Antibody changes against a LexA repressor DNA-binding domain-containing protein

Target (residues unprefixed): MNALDVTLEKITSYFRIHGIYPTVEWLVRNMALKRKTIIDRLKQLKQAGSITLANKFEIIGVASKKPWLCMPIVGVAA

Starting antibody (heavy chain H:, light chain L:, each numbered sequentially): VH: QVQLKESGPGLVAPSQSLSITCTVSGFSLTGALVNWVRQPPEKGLEWLGMIVVNGNTYYNSALKSRLSITKDNSKSQVFLKMNSLQTDDTARYYCAMRNVRSSSIYWGQGTLVTVSA VL: NIMMTQSPSSLAVSAGEKVTMSCKSSQSLLDSFLNKNFLAWYQQKPGQSPKLLIYWASTRASGVPDRFTGSGSGTDFTLTINSVQTEDLAVYYCHQTWYGSTFGGGTKLEIK

Here is the predicted structure of the unmutated complex.
């Protein structure tokens, strides 16, 4: 998997557990990458149609032209 | 304590629309994921859809064209609308909620909807 | 869409016996980043709403007796009740939340 696919899977994994999308700050800590690197990946994911961003790079949706998207949360988190 | 209660019409004629309200008490909808699930008499559970914290909705693909889920956070209510009812839509309709910050899931008692001429 | 197949559709056992039931998904439910399977088991007793028993394939929900054990990974999952009690009369559903949400068809457990 390339770097964009890894980042998208982290976003979707977080959503599956929490039912909300991760912040940029959470991704920075969890992936141990520089903030600029995370922001650059989010921009590329948006341009590819894989995610929807609001102001300040807030992730508000996962919407991909590929058929793997929009994963609801049902069940439990710890 | 968290409680969910579904309120619906009971009896609906074929081809009409169904509207059910889920009223949530003891927890704010701004931190909630709410699912709709139905169960025909003597049959299994069928997921209908959900509404997440930011208001995005997701639907069972087989039913998507007939479903609409909305909410009003200030009233602590979640709404299910289903169009073009047929007799095989007869079921008990449940709302189920999870707090995004906990492992608990809460179910309402369900409300029976009968579709009959 | 992810299909969930449960087997058997029903079974009857005496109290104290061990029961095993199967759930299969058409796709893997394993999140490799979290190392978690997005598979849950629900118990529904007659006349009641569903109750969560097991999440992440093998984690018991709060208050669930340890006679209930979930196992499996990927596409094949098992619910085991080591010593069935009379109050375990119910239908048991598996439930995936990997992509969308799908319940299995259920396994009805009867106690003789």
């Amino acid at each position: 998997m390339n770097a964009l696919d890894v980042t998208l899977e982290k976003i979707t994994s977080y959503f599956r557990i929490h039912g909300i999308y991760p912040t940029v700050e959470w991704l920075v800590r969890n992936m141990a990458l520089k903030r600029k690197t995370i922001i650059d990946r989010l921009k590329q994911l948006k341009q590819a149609g894989s995610i929807t961003l609001a102001n300040k790079f807030e992730i508000i949706g996962v919407a991909s032209k590929k058929p793997w998207l929009c994963m609801p949360i049902v069940g439990v988190a710890a | 304590q968290v409680q969910l209660k579904e309120s619906g019409p009971g009896l609906v004629a074929p081809s009409q629309s169904l509207s059910i309200t889920c009223t949530v008490s003891g927890f704010s909808l701004t931190g909630a994921l709410v699912n709709w699930v139905r169960q025909p008499p003597e049959k299994g559970l069928e997921w209908l859809g959900m509404i997440v914290v930011n208001g995005n909705t997701y639907y069972n693909s087989a039913l998507k064209s007939r479903l609409s889920i909305t909410k009003d956070n200030s009233k602590s209510q979640v709404f299910l609308k289903m169009n073009s009812l047929q007799t095989d839509d007869t079921a008990r309709y449940y709302c189920a909620m999870r707090n995004v910050r906990s492992s608990s899931i809460y179910w309402g008692q369900g409300t029976l909807v009968t579709v009959s001429a | 869409n992810i299909m969930m197949t449960q087997s058997p559709s029903s079974l009857a056992v005496s109290a104290g016996e061990k029961v095993t039931m199967s759930c299969k998904s058409s796709q893997s439910l394993l999140d490799s980043f979290l190392n978690k399977n997005f598979l849950a088991w629900y118990q529904q007793k007659p006349g009641q709403s569903p109750k969560l028993l097991i999440y992440w394939a093998s984690t018991r929900a709060s208050g669930v007796p340890d006679r209930f054990t979930g196992s499996g990974s990927g596409t094949d999952f098992t619910l085991t009740i080591n010593s069935v009690q009379t109050e375990d009369l119910a239908v048991y559903y598996c439930h995936q939340t990997w992509y969308g949400s799908t319940f299995g068809g259920g396994t009805k457990l009867e106690i003789k």

All structures and binding effects here are model predictions, not experimental findings.

Is H:N35H, in CDR-H1, worth making? Prediction: not for binding, as no change is expected. Neither asparagine nor histidine gives a reliable pose, so there are no contacts to compare. The starting design remains the baseline.

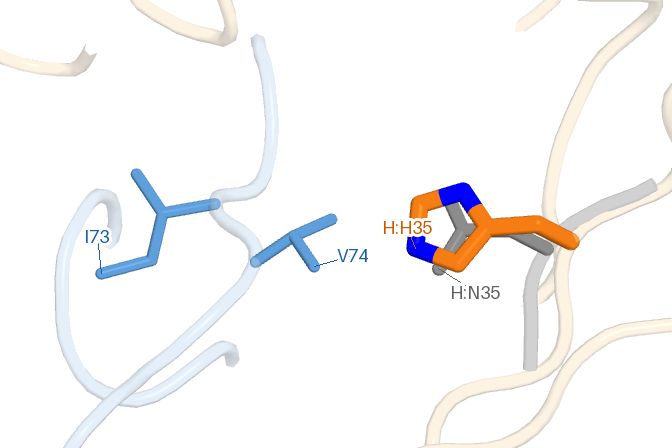
H:N35H with target I73 and V74; close-ups show old side chains in gray, new ones in orange and target residues in blue. Throughout, dashed lines are the polar contacts of just the one model drawn; the discussion ignores those that don't recur across predictions.

Does binding rise after L:D31I, in CDR-L1? Prediction: yes, greatly. The antibody now settles into a pose, yet the isoleucine has no consistent target contact. Removing a negative charge may help, but the contacts do not explain the gain. This candidate becomes the baseline.

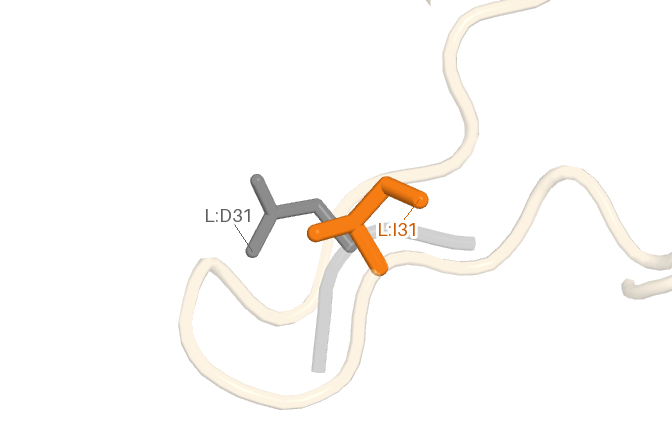
L:D31I, with the old binder laid onto the new pose and no target residue near enough to draw.

Are H:Y58H and L:Y99W together likely to harm binding? Prediction: yes, severely. In CDR-H2, H:Y58 hydrogen-bonds to the C70 backbone and lies against C70, M71 and P72; the shorter histidine keeps only M71. In CDR-L3, the tryptophan retains W68 and adds P67, while neighboring L:W98 loses I73. The lost bond is a plausible cause, though neither change is isolated. Both are dropped.

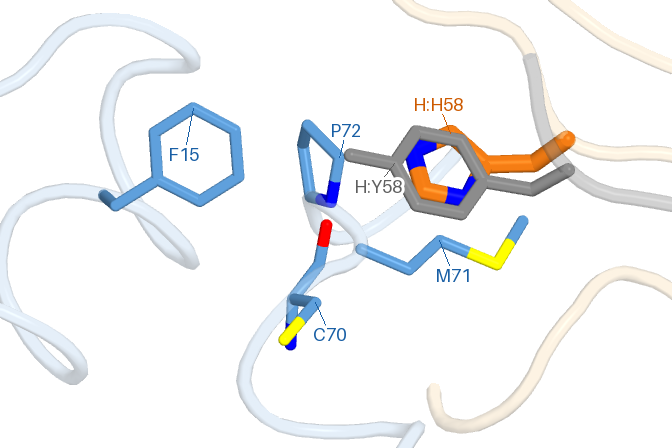
H:Y58H with target F15, C70, M71 and P72.

Is the framework change L:Y55A beneficial, detrimental or neutral? Prediction: strongly detrimental. The tyrosine rests against V76, and with alanine the antibody no longer has a reliable pose. This baseline seems to depend on the ring, which stays.

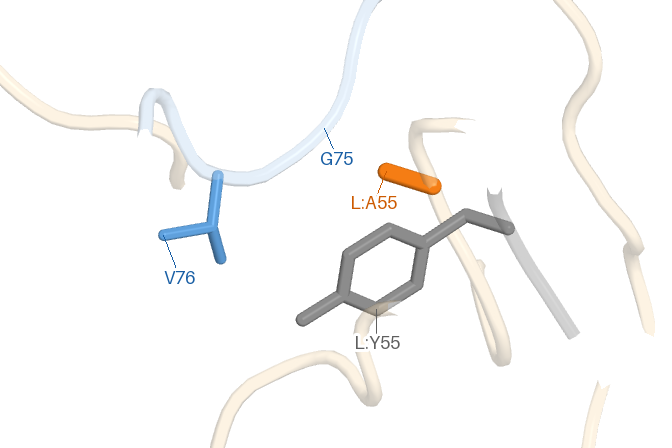
L:Y55A with target G75 and V76.

Does the L:I31Y candidate bind less well than the baseline? Prediction: no, it binds better. Where isoleucine had no lasting contact, tyrosine hydrogen-bonds to E9 and touches E9, S13 and L69. A ring with a hydroxyl plausibly suits this polar helix face. The pose also shifts, with backbone bonds forming at H18 and A77 and one lost at V74, so the gain may not be wholly local. The change is kept.

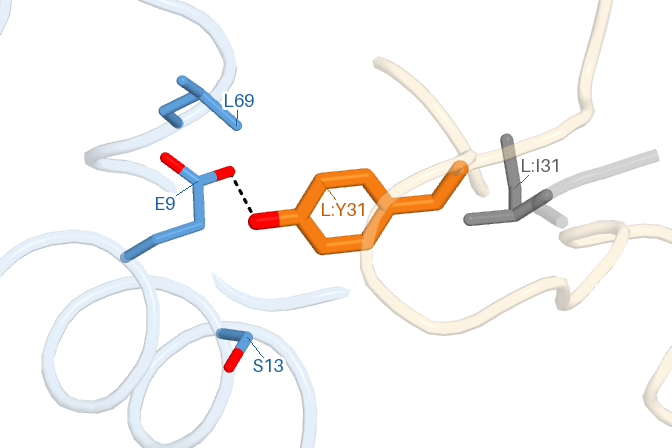
L:I31Y with target E9, S13 and L69.

L:W56Y with L:Y99R: gain, loss or wash? Prediction: a gain. In CDR-L2, the tryptophan lay against A78, whereas tyrosine only grazes I17, I73, V76 and A78. The arginine keeps W68, whose ring can suit a positive side chain, but gives up M71. L:T97 gains hydrogen bonds at R16 and V74 as those at H18 and A77 disappear. The credit cannot be divided, and both changes join the baseline.

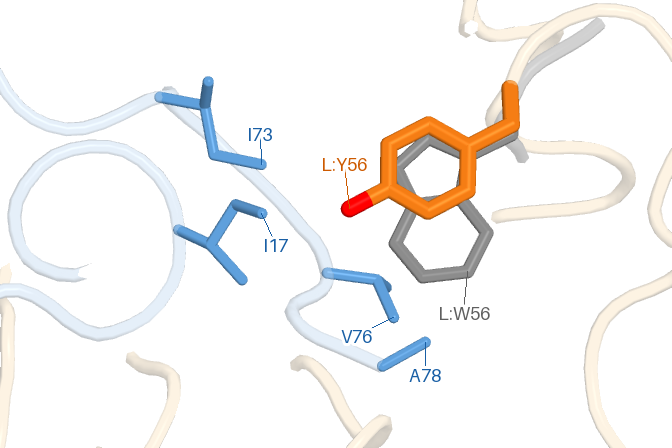
L:W56Y with target I17, I73, V76 and A78.

Would H:V53F plus L:Y55A be worthwhile? Prediction: probably not, as binding falls. In CDR-H2, the larger phenylalanine adds G19 to valine's contact with I20. The alanine touches A77 instead of V76, and L:T97 loses its bond to the V74 backbone. The extra contact does not bring a gain, and the pair is discarded.

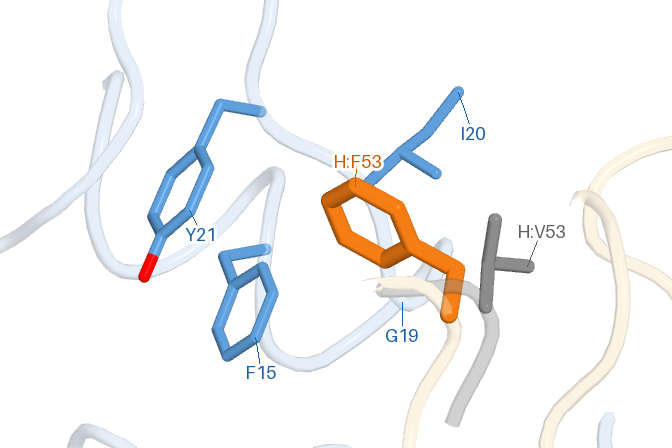
H:V53F with target F15, G19, I20 and Y21.

Does binding rise after L:Y55A alone on the present baseline? Prediction: no, it stays about flat. The V76 contact goes, while L:Y56 settles against A78, perhaps compensating. The ring that mattered earlier is now dispensable, which points to H:V53F as the likely problem in the previous pair. The baseline is unchanged.

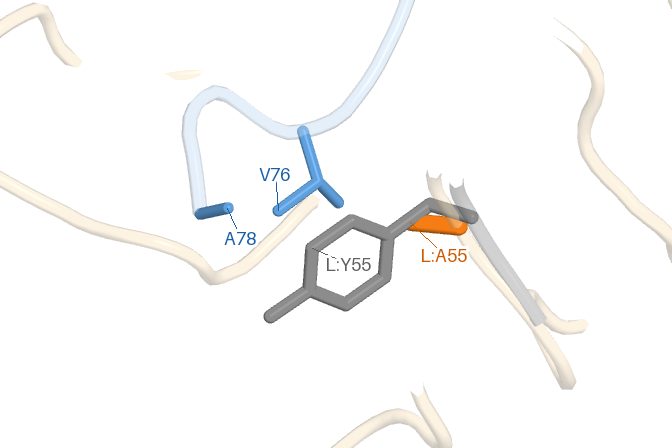
L:Y55A with target V76 and A78.

Is H:V53F with H:Y58I likely to be harmful? Prediction: yes, very. Phenylalanine again reaches G19 and I20. Isoleucine has no hydroxyl to bond with the C70 backbone and also loses P72, while H:W47 and H:M50 come away from M71. Both replacements of H:Y58 have now accompanied large losses, although H:V53F may contribute here. Neither change is kept.

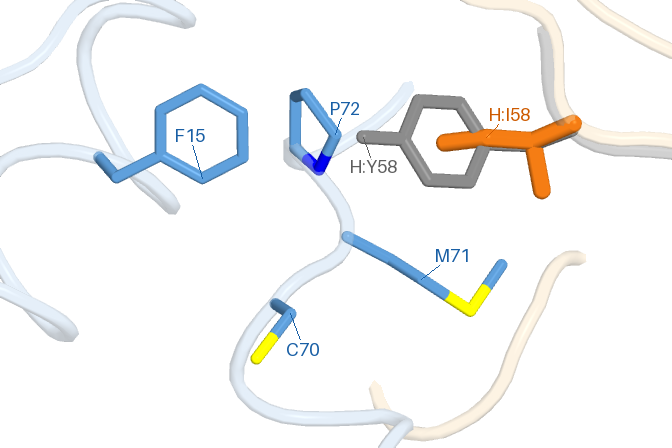
H:Y58I with target F15, C70, M71 and P72.

Which label fits H:N35F with L:Y55A: beneficial, detrimental or neutral? Prediction: beneficial. Phenylalanine takes over asparagine's contact with V74, giving that nonpolar side chain a nonpolar partner. The alanine touches both V76 and A77, and H:S103 and L:L52 close in on V76 and G75, though H:R98 loses a bond to the G75 backbone. Since L:Y55A alone was neutral, H:N35F probably drives the gain, by itself or in concert with it. Both carry forward.

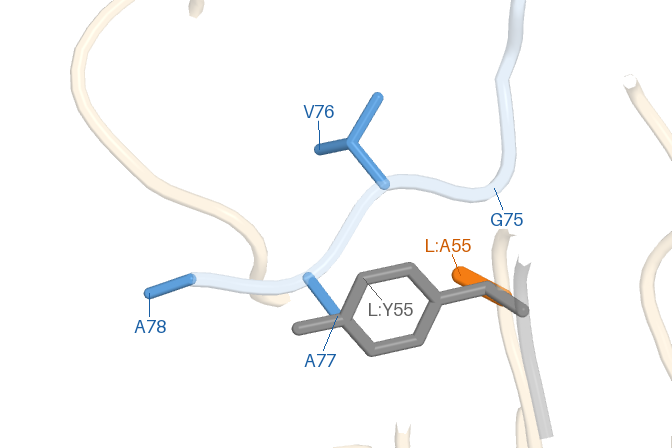
L:Y55A with target G75, V76, A77 and A78.

Does H:V100Q with L:A55I bind less well than the baseline? Prediction: yes, less well. In CDR-H3, glutamine still meets I20 but brings a polar amide to a hydrophobic neighbor. The branched isoleucine keeps V76 and trades A77 for A78, while H:R98 and H:S103 lose V76. Either polarity or crowding could be responsible, and the baseline stands.

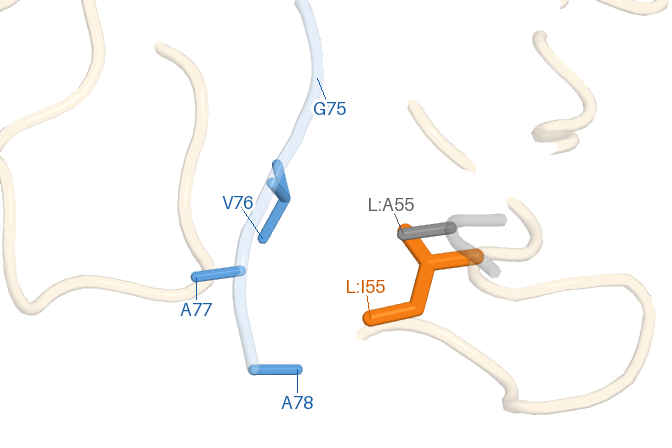
L:A55I with target G75, V76, A77 and A78.

Gain, loss or wash for L:Y31I with L:F33M? Prediction: a large loss. Isoleucine gives up tyrosine's bond to E9 and its contacts with E9 and S13. L:F33 spans M1, E9, K10 and S13, whereas methionine reaches only E9 and K10. Removing both rings appears to loosen CDR-L1 from this helix, so both stay.

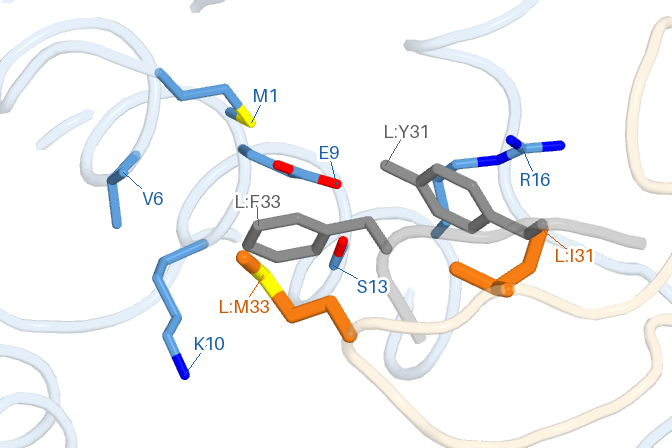
L:F33M and L:Y31I with target M1, V6, E9, K10, S13 and R16.

Is L:Y56R worth adopting? Prediction: probably not, as binding falls sharply. In this baseline the tyrosine nestles against I17, I73 and V76, while arginine merely brushes V76 and A77. A flexible, charged side chain seems a poor match for this hydrophobic cluster. The tyrosine is retained.

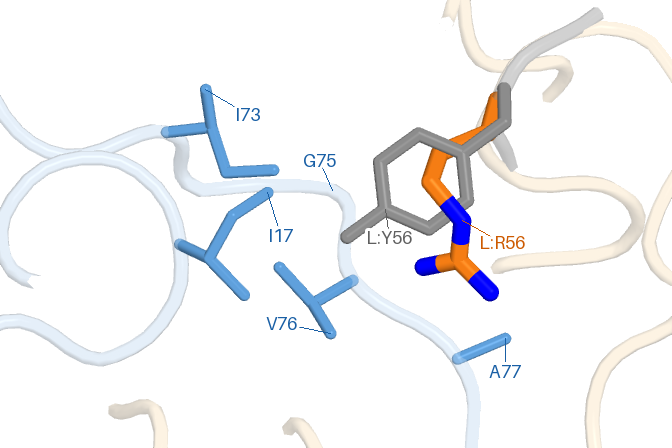
L:Y56R with target I17, I73, G75, V76 and A77.

Does binding rise after H:L33I with L:Y56Q? Prediction: no, it falls. The CDR-H1 change swaps a contact with G19 for one with P72. Glutamine only skims the cluster that tyrosine pressed against. That fits the arginine result, although H:L33I may share the blame. Both are set aside.

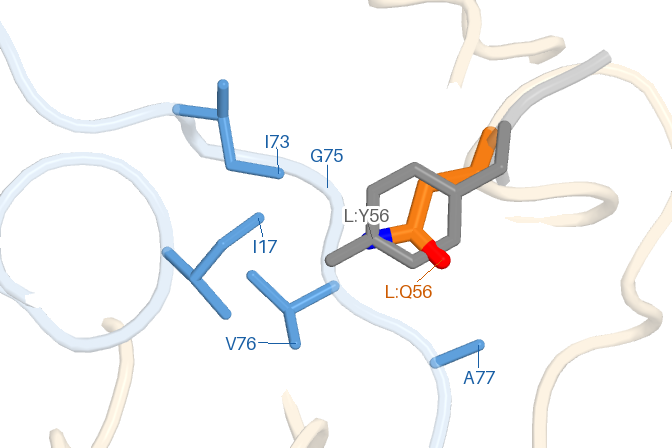
L:Y56Q with target I17, I73, G75, V76 and A77.

Is L:A55Y with L:W98Y likely to hurt binding? Prediction: yes, likely harmful. The restored tyrosine touches V76 and A77, just as alanine does. In CDR-L3, the smaller ring loses tryptophan's contacts with W68 and L69, while the backbone bond to R16 survives. That lost hydrophobic surface is a reasonable suspect, but its effect is not isolated. The baseline holds.

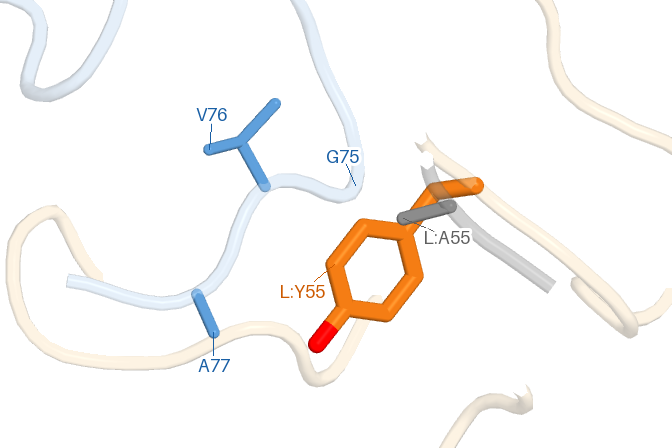
L:A55Y with target G75, V76 and A77.

Is L:R99K beneficial, detrimental or neutral? Prediction: neutral. Both long, positive side chains lie against W68, so the contact does not seem to require arginine specifically. The baseline keeps L:R99.

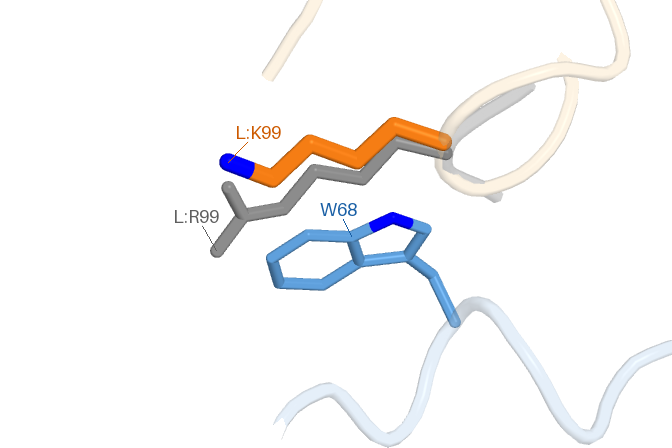
L:R99K with target W68.

Does the candidate with L:Y31D and L:W98Y bind less well than the baseline? Prediction: yes, less well. Aspartate loses the contacts with E9 and S13, and its charge may be repelled by E9. The CDR-L3 tyrosine again keeps the R16 bond but misses W68 and L69, and L:F38 and L:Y56 both lose I17. Neither change is adopted.

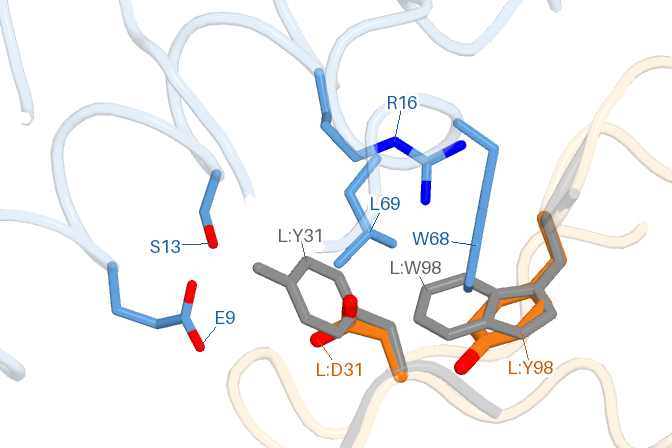
L:W98Y and L:Y31D with target E9, S13, R16, W68 and L69.

H:F35Y with L:Y31N: gain, loss or wash? Prediction: a large loss. The heavy-chain ring still meets V74 but adds a hydroxyl in nonpolar surroundings. Asparagine, although able to hydrogen-bond, makes no lasting target contact, suggesting that tyrosine's reach matters. Contacts with I17 and W68 also fall away elsewhere. The two effects cannot be separated, and both changes are dropped.

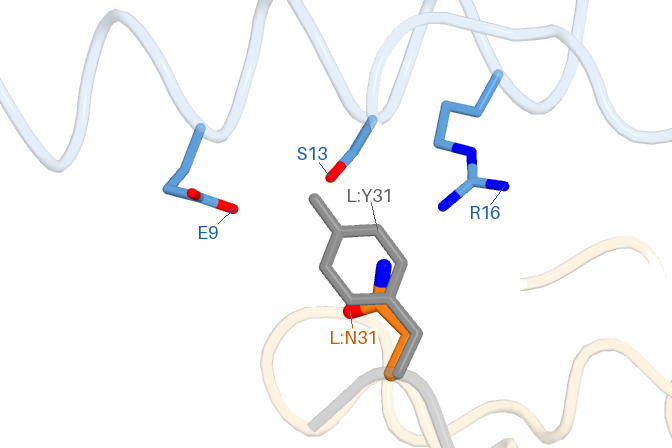
L:Y31N with target E9, S13 and R16.

The best design carries H:N35F, L:D31Y, L:Y55A, L:W56Y and L:Y99R. It has a confidently modelled interface and is predicted to bind far better than the start.

Final sequence: VH: QVQLKESGPGLVAPSQSLSITCTVSGFSLTGALVFWVRQPPEKGLEWLGMIVVNGNTYYNSALKSRLSITKDNSKSQVFLKMNSLQTDDTARYYCAMRNVRSSSIYWGQGTLVTVSA VL: NIMMTQSPSSLAVSAGEKVTMSCKSSQSLLYSFLNKNFLAWYQQKPGQSPKLLIAYASTRASGVPDRFTGSGSGTDFTLTINSVQTEDLAVYYCHQTWRGSTFGGGTKLEIK

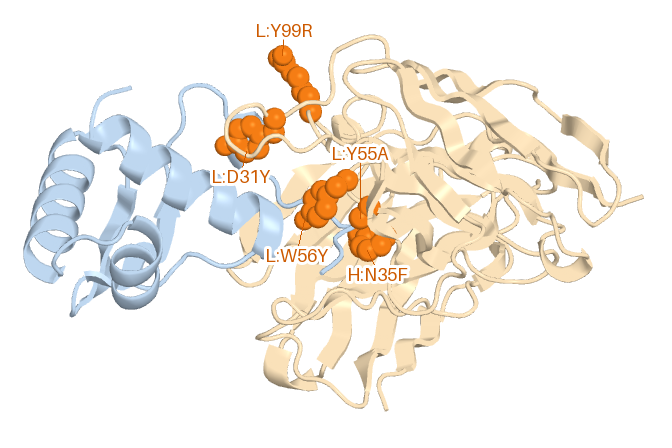
The final complex, with the target in pale blue, the binder in pale orange and side chains that differ from the start as orange spheres.

For this target, the predictions favor aromatic side chains at several points: L:Y31 and L:F33 along the helix at E9 and S13, L:Y56 against I17, I73 and V76, H:F35 against V74, and L:W98 against W68 and L69. They also favor H:Y58, which can both cover M71 and P72 and bond to the C70 backbone. H:R98 adds modelled bonds to the backbone of I17, H18 and I73, though it was never varied. Support is most direct for L:Y31 and L:Y56, since most other positions changed only in pairs.

Near I20, the predictions favor keeping the compact, nonpolar H:V53 and H:V100. Arginine or lysine serves at L:99, and alanine suffices at L:55 once the surrounding interface is established. They argue against shorter side chains at L:31 and H:58, charged or amide side chains at L:56, a smaller ring at L:98 and added bulk at H:53.